# Reading an antibody's interface with a bacterial RidA family protein

The target, a bacterial RidA family protein: MTTRHMPDLGTLDYIPAAAMADLGFSSVVISDGLVFVSGVAPIQGPEFAIVGAGDLGSQCEYVLKVLAGSLESVGSSAREILDITVYLTGTTEIGSKYTEIAPQLAAFVGEDRPTATAVGVTSLFLPEQQIEIRAVAKVSQ

The starting binder, an antibody Fv: VH: DVQLQESGPSLVKPSQTLSLTCSVTGDTTNIIAWSWIRKFPGNRLEYMGYVFLDGRPRYNPSLKSRISITRDTSKNQYYLDLNSVTTEDTATYYCANGYIVYWGQGTLVTVSA VL: DIVLTQSPATLSVTPGNSVSLSCRASQSVSHYLHWYQQKSHESPRLLIKAASILDSGIPSRFSGSGSGTDFTLSINSVETEDFGMYFCQQYLTTSITFGGGTKLEIK

Modelled complex:
């Protein structure tokens, strides 16, 4: 049994559902108790405005808020995350970028720490985008 | 900061094709779709459709047999063709970007014998 | 298509008073609703995005509320520059639609 969701994120005003459909993806897919969240980008509204241009910490903060809202809308939470992938722009020194946002990630996931990958990439969807986070979670019991 | 400017004829005869150009300047890196909207004399707005960044169009079903929206990315230009016009197509035509955030200035097109 | 019904069609107000404009959707559009202002001979101007978020540079006397099917644009202490047409627009689906508009005019 598989369901697809475009969560109502209120004032976060993330990427519009119509735009996700045009781009060929769903925000959240649930299958057999597993929650797959599309990579979350710091992109707000139908104008695709970058949130926190030039500021990795601010981009991460918004991304984590959207990720939390997406999970909560389908009966999951950051505590139910099983696996997280962090994409950071850059081909060298991504360790320093990861270290910069590691406190935010640690606070977000709490003591139920997921499996994790962080990787450097040459670019993400928007030129000023520095981070994207993908997660797999489980539904809450 | 994006600027959109419509251009084309202000008068078109019935049964002809209405052809308009939208010229875009400024930073377009965040723009994934280009749309056309029209405003009828009674202040009614109608979303006509858009062309996506890969060239795929999406049209208002009421216009689908008569409308074409296309692009030339090398010129940063987007086009509206509306075939077989009648006096009921008299309206102010706007180009816009995205899912309607930035609007052009608008151009009045009158369809008259 | 999702039909947006705006009421009233015309609203007469004395400057300094407050008003509320209604937009009702034929089915839920969640929070995916814009409010625009259009003055004579101008292009529409975005006021409120996502039902309740004030766009940059818009005076704080404007506010939006609601979700789902019932939405309200409020103008606290109307100023003379506020007269004109107001439209709602949904962007939940690729079949984007507008409300019929409310004309705000001086009483």
């Amino acid at each position: 049994m598989t369901t697809r969701h475009m969560p109502d994120l209120g004032t976060l005003d993330y990427i519009p559902a119509a735009a996700m459909a045009d781009l060929g993806f769903s925000s959240v897919v649930i299958s057999d108790g597993l929650v797959f969240v599309s990579g979350v980008a710091p992109i707000q509204g139908p104008e695709f405005a970058i949130v926190g241009a030039g500021d990795l910490g601010s981009q991460c903060e918004y991304v984590l808020k959207v990720l939390a809202g997406s999970l909560e809308s389908v009966g999951s939470s950051a505590r139910e995350i099983l696996d997280i992938t962090v994409y950071l722009t850059g081909t060298t020194e991504i360790g320093s970028k990861y270290t910069e946002i590691a406190p935010q990630l640690a606070a977000f996931v709490g003591e139920d720490r997921p499996t994790a990958t962080a990787v450097g990439v040459t670019s993400l969807f928007l030129p000023e985008q520095q981070i994207e986070i993908r997660a797999v979670a489980k539904v809450s019991q | 900061d994006v600027q959109l400017q419509e251009s084309g004829p202000s008068l078109v005869k019935p049964s002809q094709t209405l052809s308009l150009t939208c010229s875009v300047t400024g930073d377009t890196t965040n723009i994934i779709a280009w749309s056309w909207i029209r405003k009828f004399p009674g202040n009614r707005l109608e979303y006509m459709g858009y062309v996506f960044l890969d060239g795929r169009p999406r049209y208002n079903p009421s216009l689908k047999s008569r409308i074409s929206i296309t692009r030339d990315t090398s010129k940063n230009q987007y086009y509206l063709d509306l075939n077989s016009v009648t006096t009921e197509d008299t309206a102010t035509y706007y180009c816009a970007n995205g899912y309607i955030v930035y609007w052009g200035q608008g151009t009045l097109v009158t369809v008259s014998a | 298509d999702i039909v947006l019904t705006q009421s009233p069609a015309t609203l007469s107000v004395t400057p300094g008073n407050s008003v509320s404009l209604s937009c009702r959707a034929s089915q839920s559009v969640s929070h995916y609703l814009h409010w625009y202002q259009q003055k004579s001979h101008e292009s529409p101007r975005l006021l409120i995005k996502a039902a309740s978020i004030l766009d940059s540079g818009i005076p704080s006397r404007f506010s939006g509320s609601g979700s789902g099917t019932d939405f309200t644009l409020s103008i606290n202490s109307v100023e003379t520059e506020d007269f004109g047409m107001y439209f709602c627009q949904q962007y939940l689906t690729t079949s984007i639609t507008f409300g019929g508009g409310t004309k705000l005019e001086i009483k």

HC and LC mark the binder's heavy and light chains, each numbered sequentially rather than by an antibody convention. All structures and binding changes described here are computational predictions, not experimental observations.

The site includes the target's loop from Met6 to Pro16, the helix from Ala17 to Leu23, and loops around Phe48 and Phe125. The LC lies mainly along the first loop and the start of the helix, while the HC covers the rest of the helix and the other loops. Acidic target residues (Asp8, Asp13, Asp22 and Glu47) sit among largely nonpolar neighbors. Each variant is compared with its parent, the best design up to that point.

## The HC edge at target Pro127

HC Thr29→Ser removes a methyl group from a CDR-H1 residue that rests against target Pro127. In this variant, the predicted interaction with the target is essentially preserved. Serine still reaches the proline, so the methyl probably adds little. The starting design remains the parent.

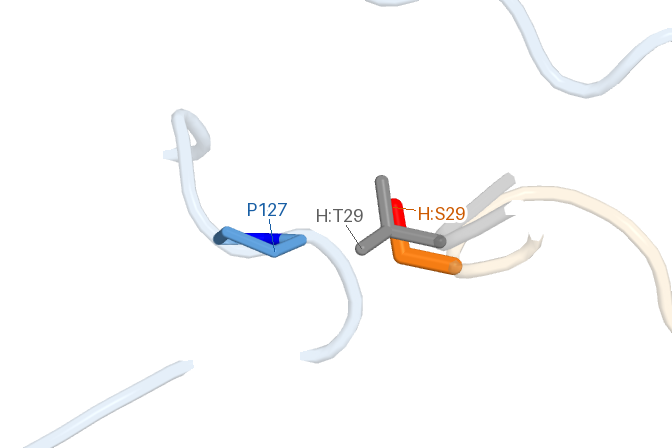
HC Thr29→Ser beside target Pro127, with the old side chain in gray, the new one in orange and the target in blue. Only one of the repeated predictions is pictured each time, with dashes for its possible hydrogen bonds; some don't hold up in repeat predictions, and the text doesn't count them.

## CDR-L3 and the start of the target helix

LC Tyr91→Arg replaces a residue that hydrogen-bonds to target Asp13 and lies against target Pro16 and Pro46. The mutation is predicted to be strongly detrimental to binding and is discarded. The variant has no reliable modelled placement, so its contacts are unknown. Arginine could in principle pair with the aspartate, but it is probably a poor substitute for an aromatic ring against prolines.

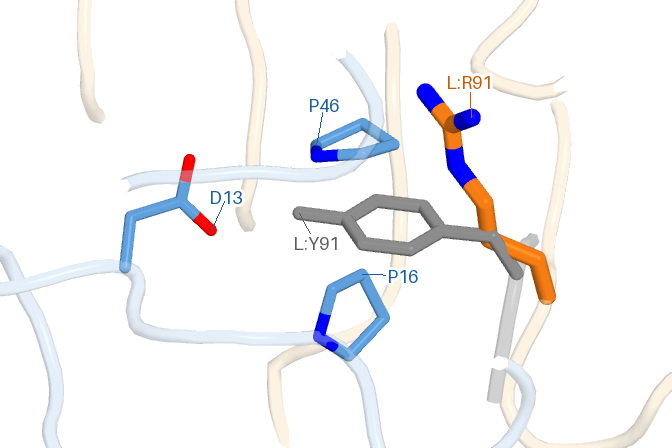
LC Tyr91→Arg, overlaid on the parent's pose, with target Asp13, Pro16 and Pro46.

Next door, LC Leu92→Tyr changes a residue that only grazes target Ala17 and Ala18. This variant is expected to bind more tightly than the parent, and takes its place. The tyrosine settles against Ala17, and its backbone hydrogen-bonds to the backbone of Ala18. The broader side chain may seat the loop closely enough for the main chains to meet.

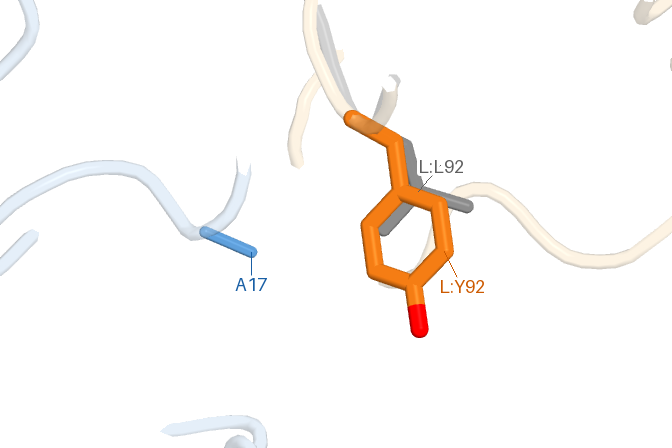
LC Leu92→Tyr next to target Ala17.

LC Tyr92→Pro alters that same residue, with its packing on target Ala17 and backbone bond to Ala18. The computed outcome is a greatly destabilized complex, so tyrosine stays. No trustworthy pose emerges. Proline removes the aromatic surface, lacks an amide hydrogen and restricts the backbone, any of which could spoil the fit.

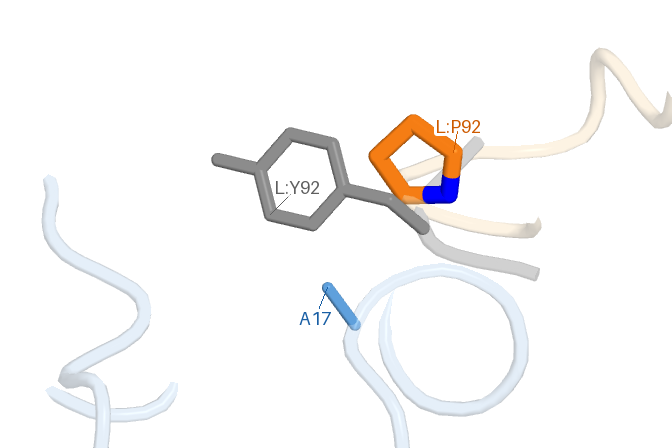
LC Tyr92→Pro next to target Ala17.

## The HC around target Asp22

HC Arg58→Lys keeps the charge of a CDR-H2 residue that, in the current parent, forms a salt bridge with target Asp22. The modelled interaction is about as strong as before, and the parent is retained. Lysine only brushes Asp22, while elsewhere LC Ile53 gains contact with target Asp13. Either the bridge is worth little or the added packing offsets its loss.

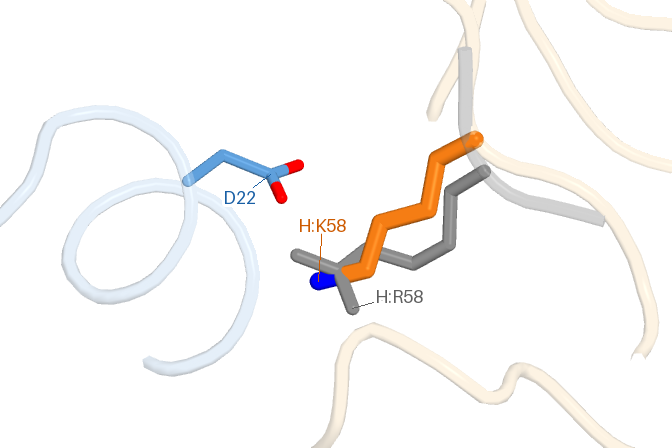
HC Arg58→Lys near target Asp22.

HC Tyr99→Arg changes a CDR-H3 residue that hydrogen-bonds to target Asp22 and touches target Ala18, Ala19 and Pro46. Applied to this binder, it is predicted to be highly detrimental, and tyrosine is kept. The variant cannot be positioned with confidence. Tyrosine likely suits this spot by offering both a ring to the nonpolar surface and a hydroxyl to the acid, whereas arginine would bring a charge among nonpolar groups.

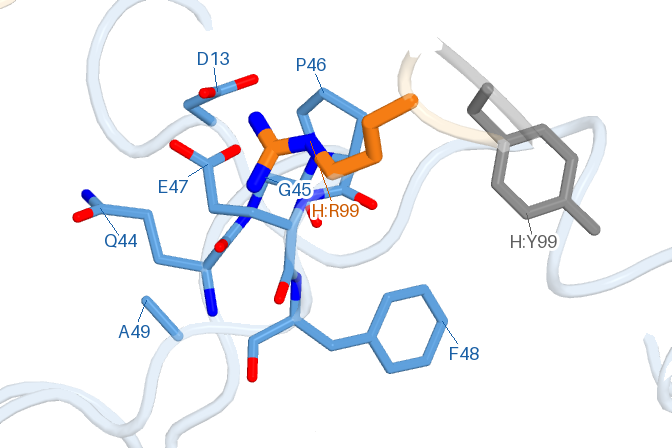
HC Tyr99→Arg, overlaid on the parent's pose, with target Asp13 and Gln44 through Ala49.

## CDR-L1 and the HC loops across the site

LC Ser30→Asn/Tyr32→Phe pairs two CDR-L1 mutations. The serine touches and hydrogen-bonds to target Asp8, and the tyrosine lies on target Pro16 and Ala17. The variant is predicted to bind more tightly than the parent, and both mutations are carried forward. LC Asn30 stays against Asp8 but now hydrogen-bonds to the backbone of target Met6, while LC Phe32 keeps the ring's contacts. Asparagine's longer reach may help, as may shedding a hydroxyl beside nonpolar residues, but neither mutation is tested alone.

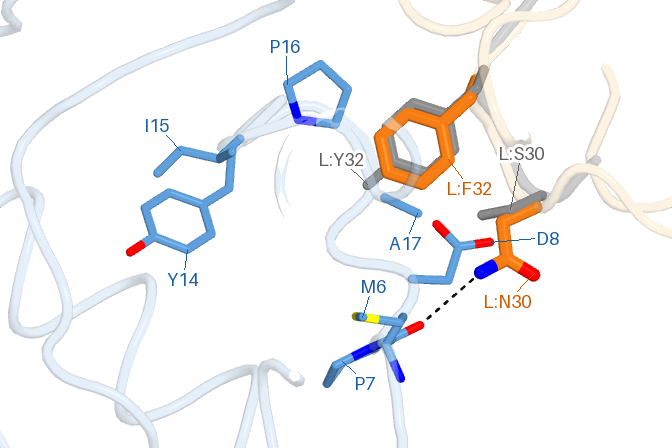
LC Ser30→Asn/Tyr32→Phe with target Met6 through Asp8 and Tyr14 through Ala17.

In CDR-H2, HC Arg56→Tyr replaces a residue that hydrogen-bonds to the backbone of target Asp22. The predicted stability of the complex is roughly unchanged, and the parent stands. Tyrosine makes no lasting contact with the target, which suggests that the arginine's bond is dispensable.

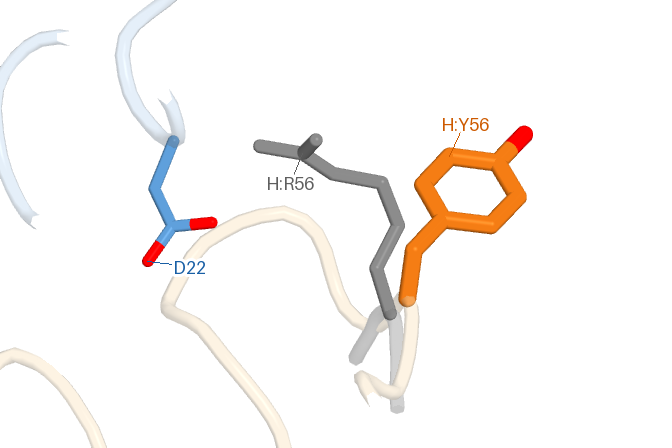
HC Arg56→Tyr with target Asp22.

HC Thr29→Tyr/LC Phe32→Thr adds a ring where threonine meets target Pro127 and removes the one lying on target Pro16 and Ala17. In this variant, the computed interaction is largely preserved, and neither mutation is adopted. HC Tyr29 still meets Pro127, LC Thr32 loses steady contact, and HC Asn30 gains a hydrogen bond to the backbone of target Glu47. An HC gain may cancel an LC loss, or both changes may matter little.

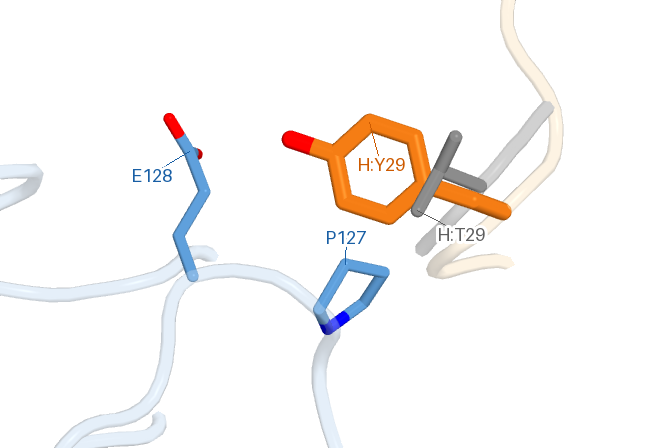
HC Thr29→Tyr beside target Pro127 and Glu128.

HC Ile32→Arg/Tyr50→Phe changes a CDR-H1 isoleucine nestled against target Phe48 and Phe125, along with a CDR-H2 tyrosine that touches and hydrogen-bonds to target Asp22. The pair is predicted to be severely detrimental to binding and is dropped. There is no dependable pose to inspect. Putting a charge against the hydrophobic patch could be costly, as could removing the hydroxyl that serves Asp22, and the two effects cannot be separated.

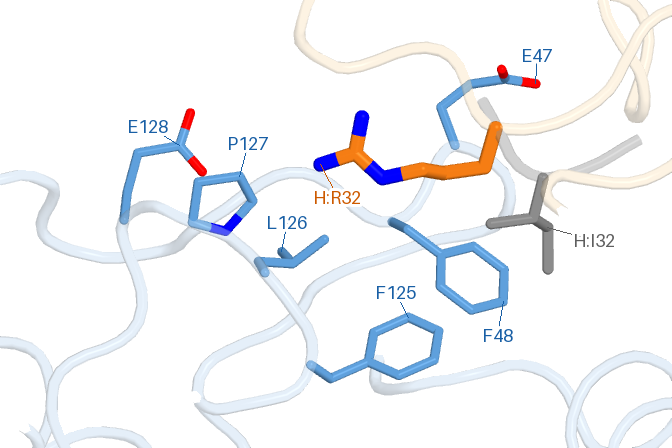
HC Ile32→Arg with target Glu47, Phe48 and Phe125 through Glu128.

## The loops at target Asp8 and Pro46

LC His31→Arg changes a CDR-L1 residue that hydrogen-bonds to target Asp8 and lies along Asp8, Leu9 and Gly10. The variant is expected to bind far more tightly, and becomes the parent. Arginine forms a salt bridge with Asp8 while staying against Asp8 and Gly10, and LC Phe32 now also reaches target Met6. Histidine is mostly uncharged at neutral pH, so a full positive charge beside the aspartate is the likely advantage.

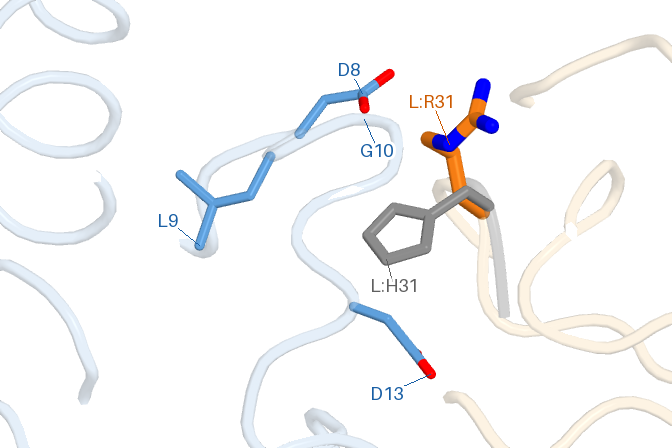
LC His31→Arg with target Asp8, Leu9, Gly10 and Asp13.

HC Val101→Asn/LC Asn30→Tyr replaces a CDR-H3 valine resting on target Pro46 and the asparagine that touches target Asp8 and bonds to the Met6 backbone. The predicted outcome is a much less stable complex, so the parent is kept. HC Asn101 contacts target Glu47 instead of Pro46, and LC Tyr30 merely skims Met6, without the hydrogen bond. The lost nonpolar contact, the lost bond or both may be responsible.

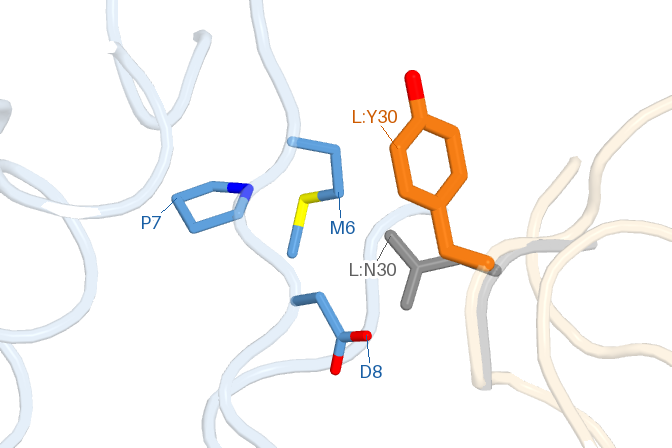
LC Asn30→Tyr with target Met6, Pro7 and Asp8.

## Nonpolar side chains in CDR-H2 and CDR-H1

HC Phe52→Tyr adds a hydroxyl to a ring lying against target Asp22 and Leu23. In this variant, the modelled interaction is weakened, and phenylalanine stays. Tyrosine gains a hydrogen bond to Asp22 but loses contact with Leu23. The aspartate is already well supplied with polar partners, so another probably fails to repay the lost hydrophobic packing.

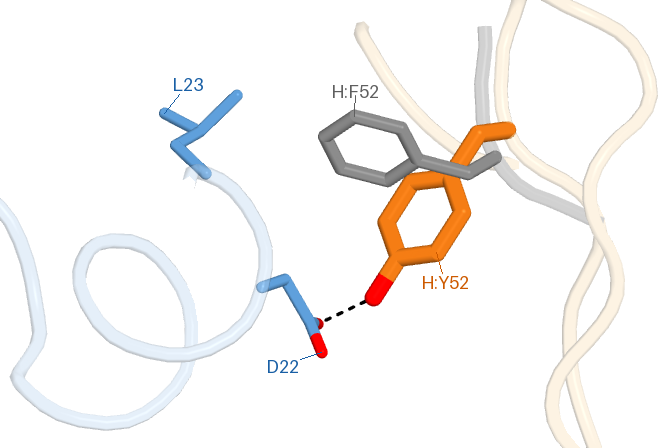
HC Phe52→Tyr beside target Asp22 and Leu23.

HC Ile31→Val trims a CDR-H1 residue that has no persistent contact with the target. The mutation is predicted to be neutral for binding and is not adopted. Valine makes no steady contact either, which probably explains the lack of effect.

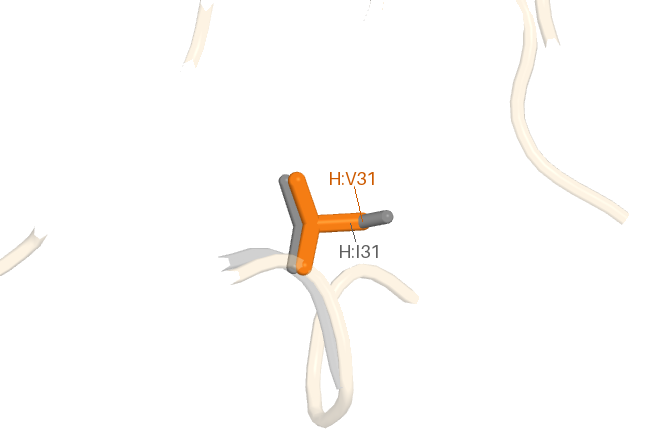
HC Ile31→Val, with no target residue near enough to be drawn.

## The interface as a whole

The best design overall carries LC Ser30→Asn/His31→Arg/Tyr32→Phe/Leu92→Tyr and an unchanged HC. It is predicted to bind far better than the starting design, and its interface is modelled with confidence.

Its sequence: VH: DVQLQESGPSLVKPSQTLSLTCSVTGDTTNIIAWSWIRKFPGNRLEYMGYVFLDGRPRYNPSLKSRISITRDTSKNQYYLDLNSVTTEDTATYYCANGYIVYWGQGTLVTVSA VL: DIVLTQSPATLSVTPGNSVSLSCRASQSVNRFLHWYQQKSHESPRLLIKAASILDSGIPSRFSGSGSGTDFTLSINSVETEDFGMYFCQQYYTTSITFGGGTKLEIK

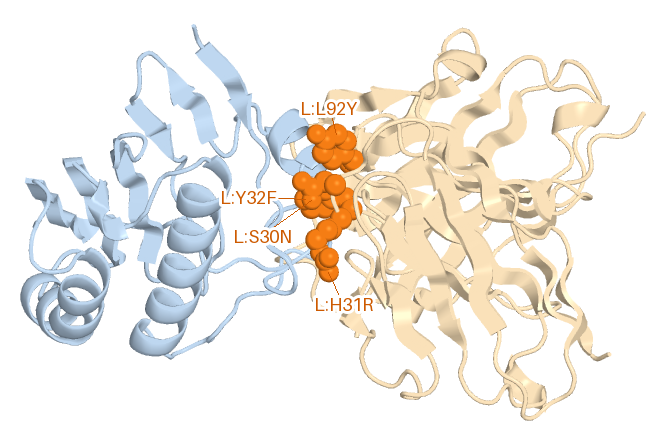
The whole final complex, with the target in pale blue, the binder in pale orange and side chains that differ from the start as orange spheres.

On the LC, the predictions favor arginine at position 31 to pair with target Asp8, and tyrosine at 92 to sit against the start of the helix. Asparagine at 30 and phenylalanine at 32 are favored as a pair, reaching target Met6, Pro16 and Ala17, although the need for a ring at 32 is unsettled. LC Tyr91 keeps its contacts with target Pro16 and Pro46 in the final model but not its bond to Asp13, suggesting that its ring matters most.

On the HC, the predictions favor Tyr99 against the target helix and Asp22, and Phe52 against target Leu23. They also support keeping HC Ile32 on the target's phenylalanines, HC Tyr50 at Asp22 and HC Val101 on Pro46, though only through paired mutations. HC positions 29, 31, 56 and 58 tolerate the substitutions tried.

The predictions argue against arginine in place of LC Tyr91 or HC Tyr99, proline at LC 92, and an added hydroxyl at HC 52. Overall, they favor a binder that keeps the target's nonpolar surfaces covered and adds positive charge where it can reach an acid without giving up that packing.